The starting design is an antibody Fv that sits against a mostly helical face of its target, poly(A) polymerase from Lachnospiraceae (the sequence may cover a single domain). All structures and binding effects described here are computed, not measured.

Target sequence: MKIDKVKDIDQLFEVVDGCDGGVTLVTTEGDRLNIKSKLTQYVALSYIFTAGSRIGEMELLADKPEDEAKLKAYIDSQSK

Starting design: VH: EVKLVESGGGLVQPGGSLRLACATSGFTSNMGLTSWVRQPPGKALEWLGFIGKLLRSETTEYSASVKGRFTISRDNSQSSLYLQMNTLRAEDSATYYCARDLFYIPVIFDYWGQGTLVTVSA VL: DIVMTQSPSSLAVSAGEKVTMNCKSSQSLLRRISGKNELAWYQQKPGQSPKLLIYWASTRESGVPDRFTGSGSGTDFALTISSVQAEDLAVYYCKQAYEDITFGGGTKLEIK

Here is the predicted structure of the unmutated complex.
Amino acid sequence: MKIDKVKDIDQLFEVVDGCDGGVTLVTTEGDRLNIKSKLTQYVALSYIFTAGSRIGEMELLADKPEDEAKLKAYIDSQSK
Amino acid sequence: EVKLVESGGGLVQPGGSLRLACATSGFTSNMGLTSWVRQPPGKALEWLGFIGKLLRSETTEYSASVKGRFTISRDNSQSSLYLQMNTLRAEDSATYYCARDLFYIPVIFDYWGQGTLVTVSA
Amino acid sequence: DIVMTQSPSSLAVSAGEKVTMNCKSSQSLLRRISGKNELAWYQQKPGQSPKLLIYWASTRESGVPDRFTGSGSGTDFALTISSVQAEDLAVYYCKQAYEDITFGGGTKLEIK
């Protein structure tokens, strides 16, 4: 699912933390980042802050259907 | 001017508890992570976990080897971090370091304390 | 978990000689979005805390002499000391920070 509507990346990571299964952030260059890891979240924030990476063009993949629904509901709530 | 100083090491019996402290000073930003890293005598370095802020949320993460037995916390008023170690085992005997990165170059540990020795012995 | 394997475990050389030590990871450490490998090298002299030498596989930390060179990408990395000095007696550790944080077992450098 796309995350181009997300305004607060820290809040997105809080929703990810509430997921039971794996969650992967896929970069535009094809990196697959395990963002259930707090280290990986920290590294992602560092690159966004310093390198100007375009997180909105990245995708989220959730391993479990219930987690996918949770993330989609959050992302859709940001559309307005 | 950046400085980290560990303290609280000593001799402790198996099954016991010990609390280490890491006094920090001279950091110009609170965005970096501070880690605990240990080194058994004559052996390799092992990362244990970190504490730091992801933007406005304080967060911790632990290695599998210590998760559930060790807890990292921060003292807001004293710029100190703590490692609470419970259910200690002989294999926990090591020199314990605190180490910190700069957020802009994540997790490179360019600041280290001098270490504090923990000996777990019957 | 990413396993870091260093080789050799120890070596002894004369001052002025060139030394290369290796570090291999069980999976790629390259982040394509940044073009950076999440690999660092640390020097630990006897009785001292570790000191950062190299980050992002090949970037020297400030104050590190030019004789230290980091190289490699993906899974295979090397630290080279072009002309070893007596003060370089230490154990050298590689470390990855791609998903978690693990150190290699170290390479002990002795000066004959």

Numbering is sequential along each chain. Binder residues carry VH or VL, and all others belong to the target. VH L33, VH L54 and CDR-H3 surround target Y42, which forms a hydrogen bond with VH D101. VH F50 and VH E61 meet K38 and L39, while CDR-L1 stretches from target D31 to Y47.

Round 1 tests VH S57H + VL E99R. The serine, in CDR-H2, has no lasting target contact, and the glutamate, in CDR-L3, only grazes N34, S37, L39 and T40. Following these edits, the binder is predicted to bind about as tightly as the starting design, which remains the parent sequence (the best so far). VH H57 forms a hydrogen bond with E14 and VL R99 finds no steady partner, with no evident net benefit.

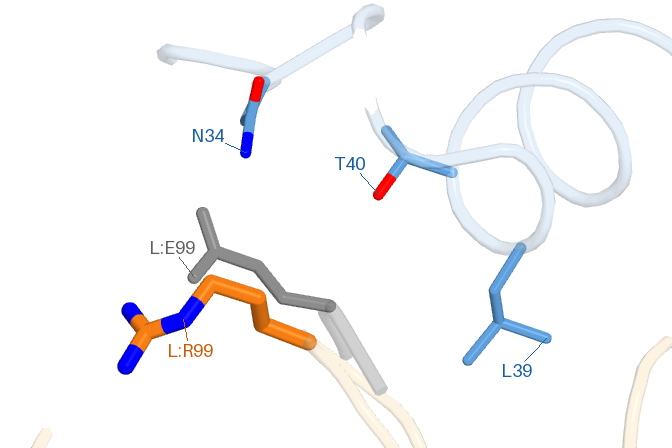
VL E99R is shown with the old side chain in gray, the new one in orange and target N34, L39 and T40 in blue. Here and below, any dashes link polar atoms that lie close in one sampled model; only those that persist from model to model count as bonds in the text.

Round 2 makes VH L55H in CDR-H2, where the leucine rests on D10 and L45. With this edit, the modelled grip is about the same, and the parent sequence stands. The histidine keeps D10, but both it and VH L54 lose L45. New polar contacts, including a salt bridge from VH R56 to D8, may offset the lost packing.

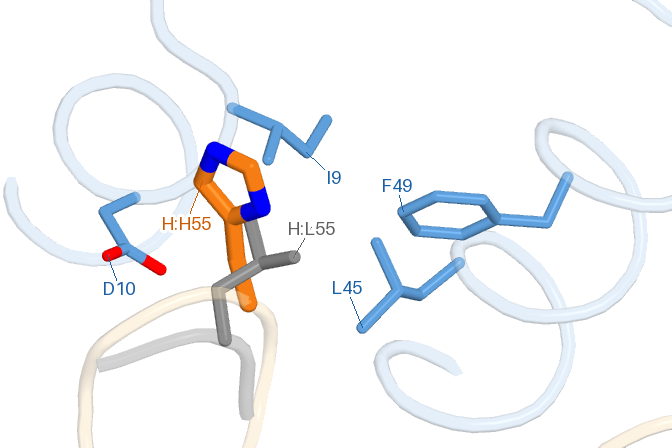
VH L55H is shown with target I9, D10, L45 and F49.

Round 3 combines VH M31K + VH Y104S, replacing a CDR-H1 methionine that touches F49 and a CDR-H3 tyrosine that touches T50. Predicted affinity is sharply up, and both edits enter the parent sequence. VH K31 makes no steady contact and VH S104 only brushes S46. Elsewhere, VH L55 gains I9, and VH P106 trades V43 for Y47. Removing a bulky ring may let the loops settle, but the contacts do not explain so large a gain, and neither edit is tested alone.

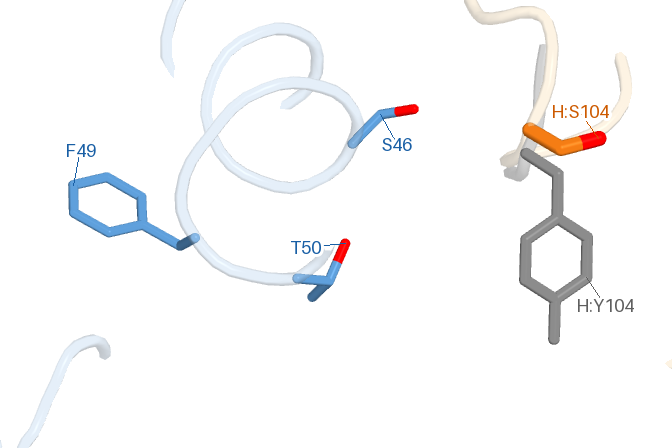
VH Y104S is shown with target S46, F49 and T50.

Round 4 tests VH F103W + VL E38L. The CDR-H3 phenylalanine lies against Y42, L45, S46 and T50, with a backbone hydrogen bond to S46, while the CDR-L1 glutamate touches and hydrogen-bonds to Y47. Following these edits, the binder is expected to bind less tightly, and both are dropped. VH W103 loses T50 and the backbone bond, and VL L38 merely skims V43. The larger ring may fit the helix poorly, although either edit could be responsible.

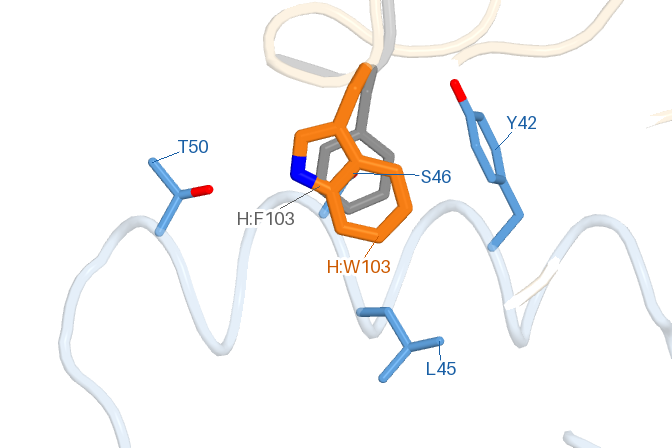
VH F103W is shown with target Y42, L45, S46 and T50.

Round 5 makes VL Y98Q in CDR-L3, where the tyrosine has only marginal contact with target D31 and T40. With this edit, the computed grip changes little, and the parent sequence is retained. The glutamine is similarly peripheral, near L39 and T40, which suggests that neither side chain contributes much here.

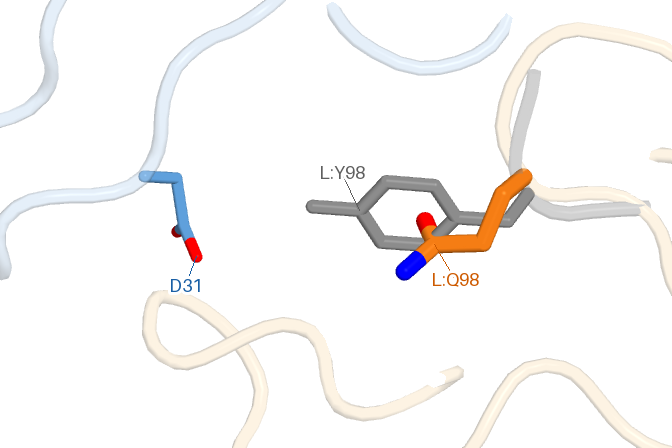
VL Y98Q is shown with target D31.

Round 6 introduces VL R31L, replacing a CDR-L1 arginine that lies against V43 and Y47. Predicted affinity is up, and the edit is carried forward. The leucine contacts target D31, L33 and Y47, while VL I33 gains I48 and VH P106 regains V43. A compact nonpolar side chain probably suits the hydrophobic patch around target L33 and Y47 better than a long, charged one.

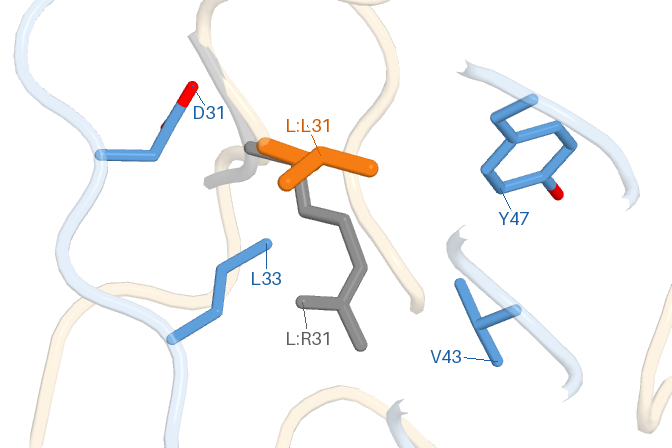
VL R31L is shown with target D31, L33, V43 and Y47.

Round 7 tests VL L31R + VL I33F. The leucine touches target D31, L33 and Y47, and the isoleucine touches T27, E29 and I48 while bonding to D31 through its backbone. Following these edits, the binder is predicted to bind about as tightly as the parent sequence, which is kept. The arginine returns to V43 and Y47, and the phenylalanine adds packing against target D31, L33 and Y47. The ring may compensate for the reversion by covering the patch that the leucine vacates.

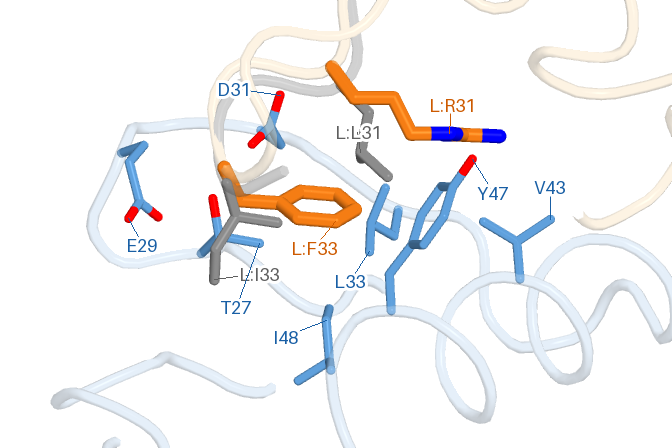
VL L31R + VL I33F is shown with target T27, E29, D31, L33, V43, Y47 and I48.

Round 8 makes VH L33A, shortening a CDR-H1 leucine that leans on Y42. With this edit, the modelled binder grips the target worse, so the leucine stays. The alanine still touches Y42 and adds a backbone hydrogen bond to it, but a methyl group probably buries too little of the ring.

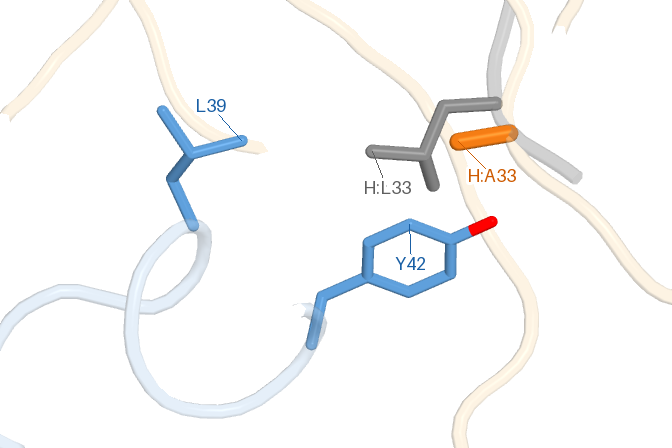
VH L33A is shown with target L39 and Y42.

Round 9 combines VH L54G + VH L55T. The first leucine contacts K38, Q41, Y42 and L45, and the second D10, F13 and L45. Predicted affinity is down, and the pair is discarded. The glycine scarcely reaches Y42, the threonine hydrogen-bonds to D10, and VH R56 moves its salt bridge from D10 to D17 while gaining F13 and Q41. These largely polar contacts apparently cannot replace the hydrophobic cover of the leucines.

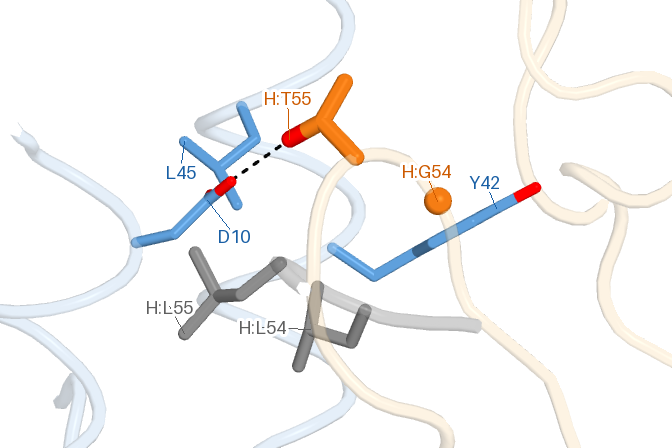
VH L54G + VH L55T is shown with target D10, Y42 and L45, with the old binder superposed on the new pose.

Round 10 tests VH L33R + VH F50I, at the leucine beside Y42 and the CDR-H2 phenylalanine over K38 and L39. Following these edits, weaker binding is predicted, and neither is kept. Both new residues touch Y42, and the isoleucine retains L39 but not K38. VH D101 loses its hydrogen bond to Y42, and VH E61 its bond to the L39 backbone. This disturbed network is a plausible cause, though it cannot be assigned to one edit.

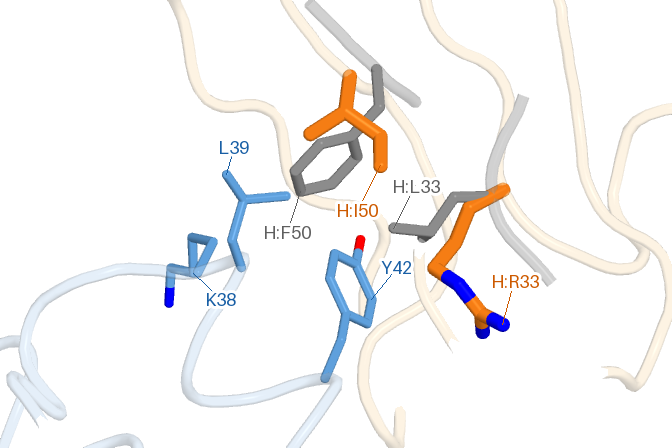
VH L33R + VH F50I is shown with target K38, L39 and Y42.

Round 11 makes VL R32K in CDR-L1, where the arginine contacts target E29 and D31 and bonds to D31 through its backbone. Predicted affinity is essentially flat, and the parent sequence is unchanged. Lysine reproduces these contacts, so either positive side chain seems acceptable beside this acidic pair.

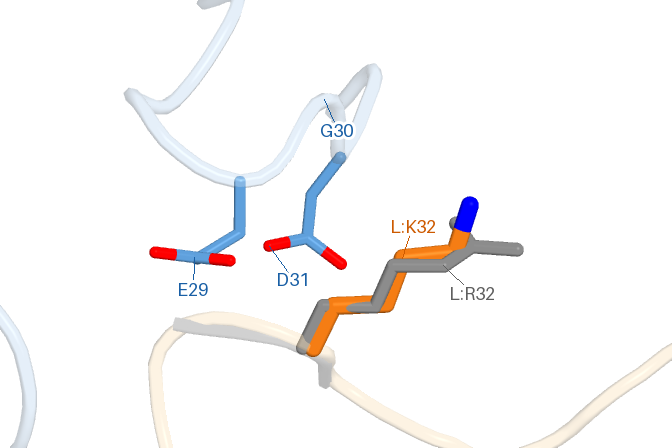
VL R32K is shown with target E29, G30 and D31.

Round 12 introduces VL I33Y at the isoleucine that meets T27, E29 and I48. With this edit, the computed grip is worse, and the isoleucine is retained. The tyrosine keeps the backbone bond to D31 but lies against G30 and D31, away from the isoleucine's partners. Since phenylalanine is accommodated in round 7, the hydroxyl may matter more than ring size, although that variant also differs at VL position 31.

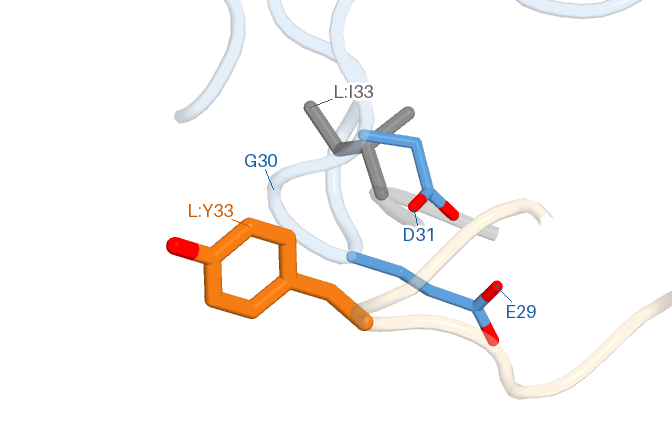
VL I33Y is shown with target E29, G30 and D31, with the old binder superposed on the new pose.

Round 13 pairs VL R32K + VL E38L. The arginine lies against target E29 and D31, and the glutamate touches and hydrogen-bonds to Y47. Following these edits, the binder is expected to bind more tightly, and both join the parent sequence. The lysine preserves the arginine's contacts, the leucine rests on Y47, and VL Y98 gains target L33. Because VL R32K alone is neutral, the gain probably depends on VL E38L, which may avoid burying a charge beside the ring. Its different showing in round 4 could reflect VH F103W or the arginine then at VL position 31.

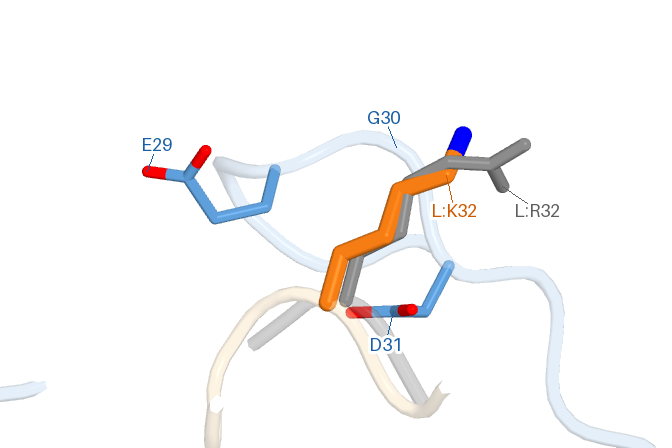
VL R32K is shown beside target E29, G30 and D31.

Round 14 combines VH L33A + VL I33Y, replacing the leucine on Y42 and the isoleucine on T27, E29 and I48. With these edits, the modelled grip is far worse, and both are rejected. Each new residue sits as it does when introduced alone, but VL L31 also loses target L33 and Y47, and VH P106 loses Y47. Two individually unfavorable edits appear to compound, loosening neighboring contacts.

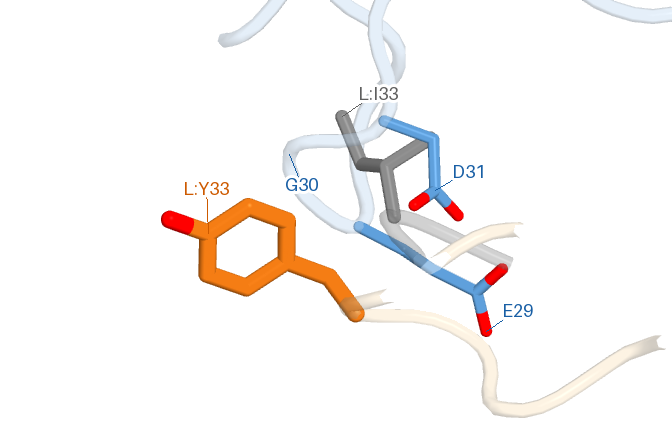
VL I33Y is shown beside target E29, G30 and D31, with the old binder overlaid on the new pose.

Round 15 makes VL L38R at the leucine resting on Y47. Predicted affinity is down, and the leucine stays. The arginine contacts V43 and Y47 and restores a hydrogen bond to Y47, so lost contacts do not explain the result. As with glutamate, the cost of burying a charge may exceed the value of the bond.

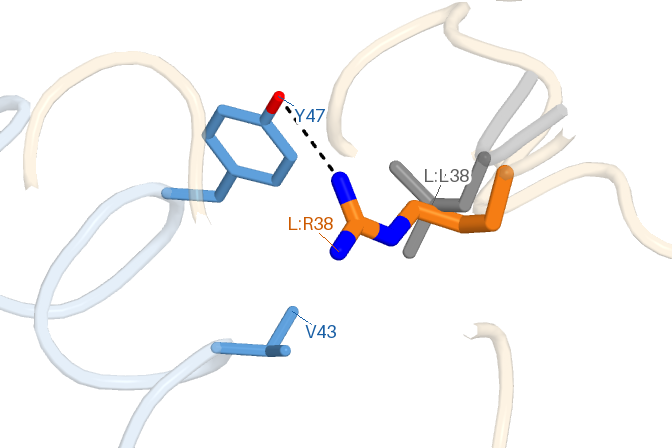
VL L38R is shown with target V43 and Y47.

The best design overall comes from round 13 and carries VH M31K + VH Y104S + VL R31L + VL R32K + VL E38L. Its interface is confidently modelled, and it is predicted to bind far better than the starting design.

Final design: VH: EVKLVESGGGLVQPGGSLRLACATSGFTSNKGLTSWVRQPPGKALEWLGFIGKLLRSETTEYSASVKGRFTISRDNSQSSLYLQMNTLRAEDSATYYCARDLFSIPVIFDYWGQGTLVTVSA VL: DIVMTQSPSSLAVSAGEKVTMNCKSSQSLLLKISGKNLLAWYQQKPGQSPKLLIYWASTRESGVPDRFTGSGSGTDFALTISSVQAEDLAVYYCKQAYEDITFGGGTKLEIK

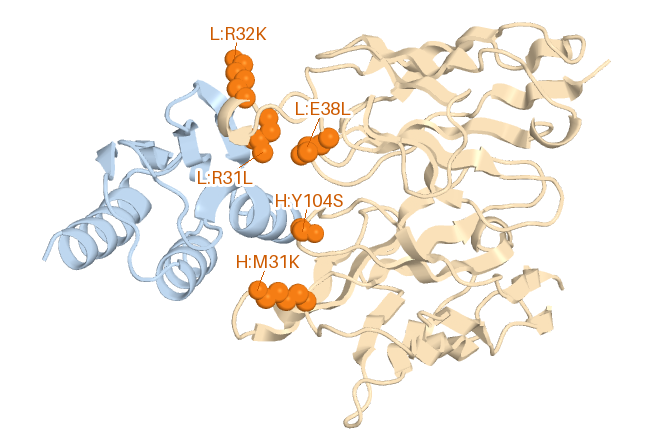
The final complex is shown with the target in pale blue, the binder in pale orange and the side chains that differ from the start as orange spheres.

The predictions favor a binder that covers target Y42 and Y47 with well-fitted hydrophobic side chains. Around Y42 and the adjoining helical surface, this means leucines at VH 33, 54 and 55 (the last tolerates histidine) and phenylalanines at VH 50 and 103, supported by hydrogen bonds from VH D101 and VH E61. Around Y47, leucines are preferred to charged residues at VL 31 and 38. VL 33 favors isoleucine, or possibly phenylalanine, against T27 and I48, and VL 32 accepts lysine or arginine beside target E29 and D31. Lysine at VH 31 and serine at VH 104 are favored as a pair. The predictions argue against alanine at VH 33, tyrosine at VL 33, removing both CDR-H2 leucines, and giving up nonpolar packing merely to gain a hydrogen bond.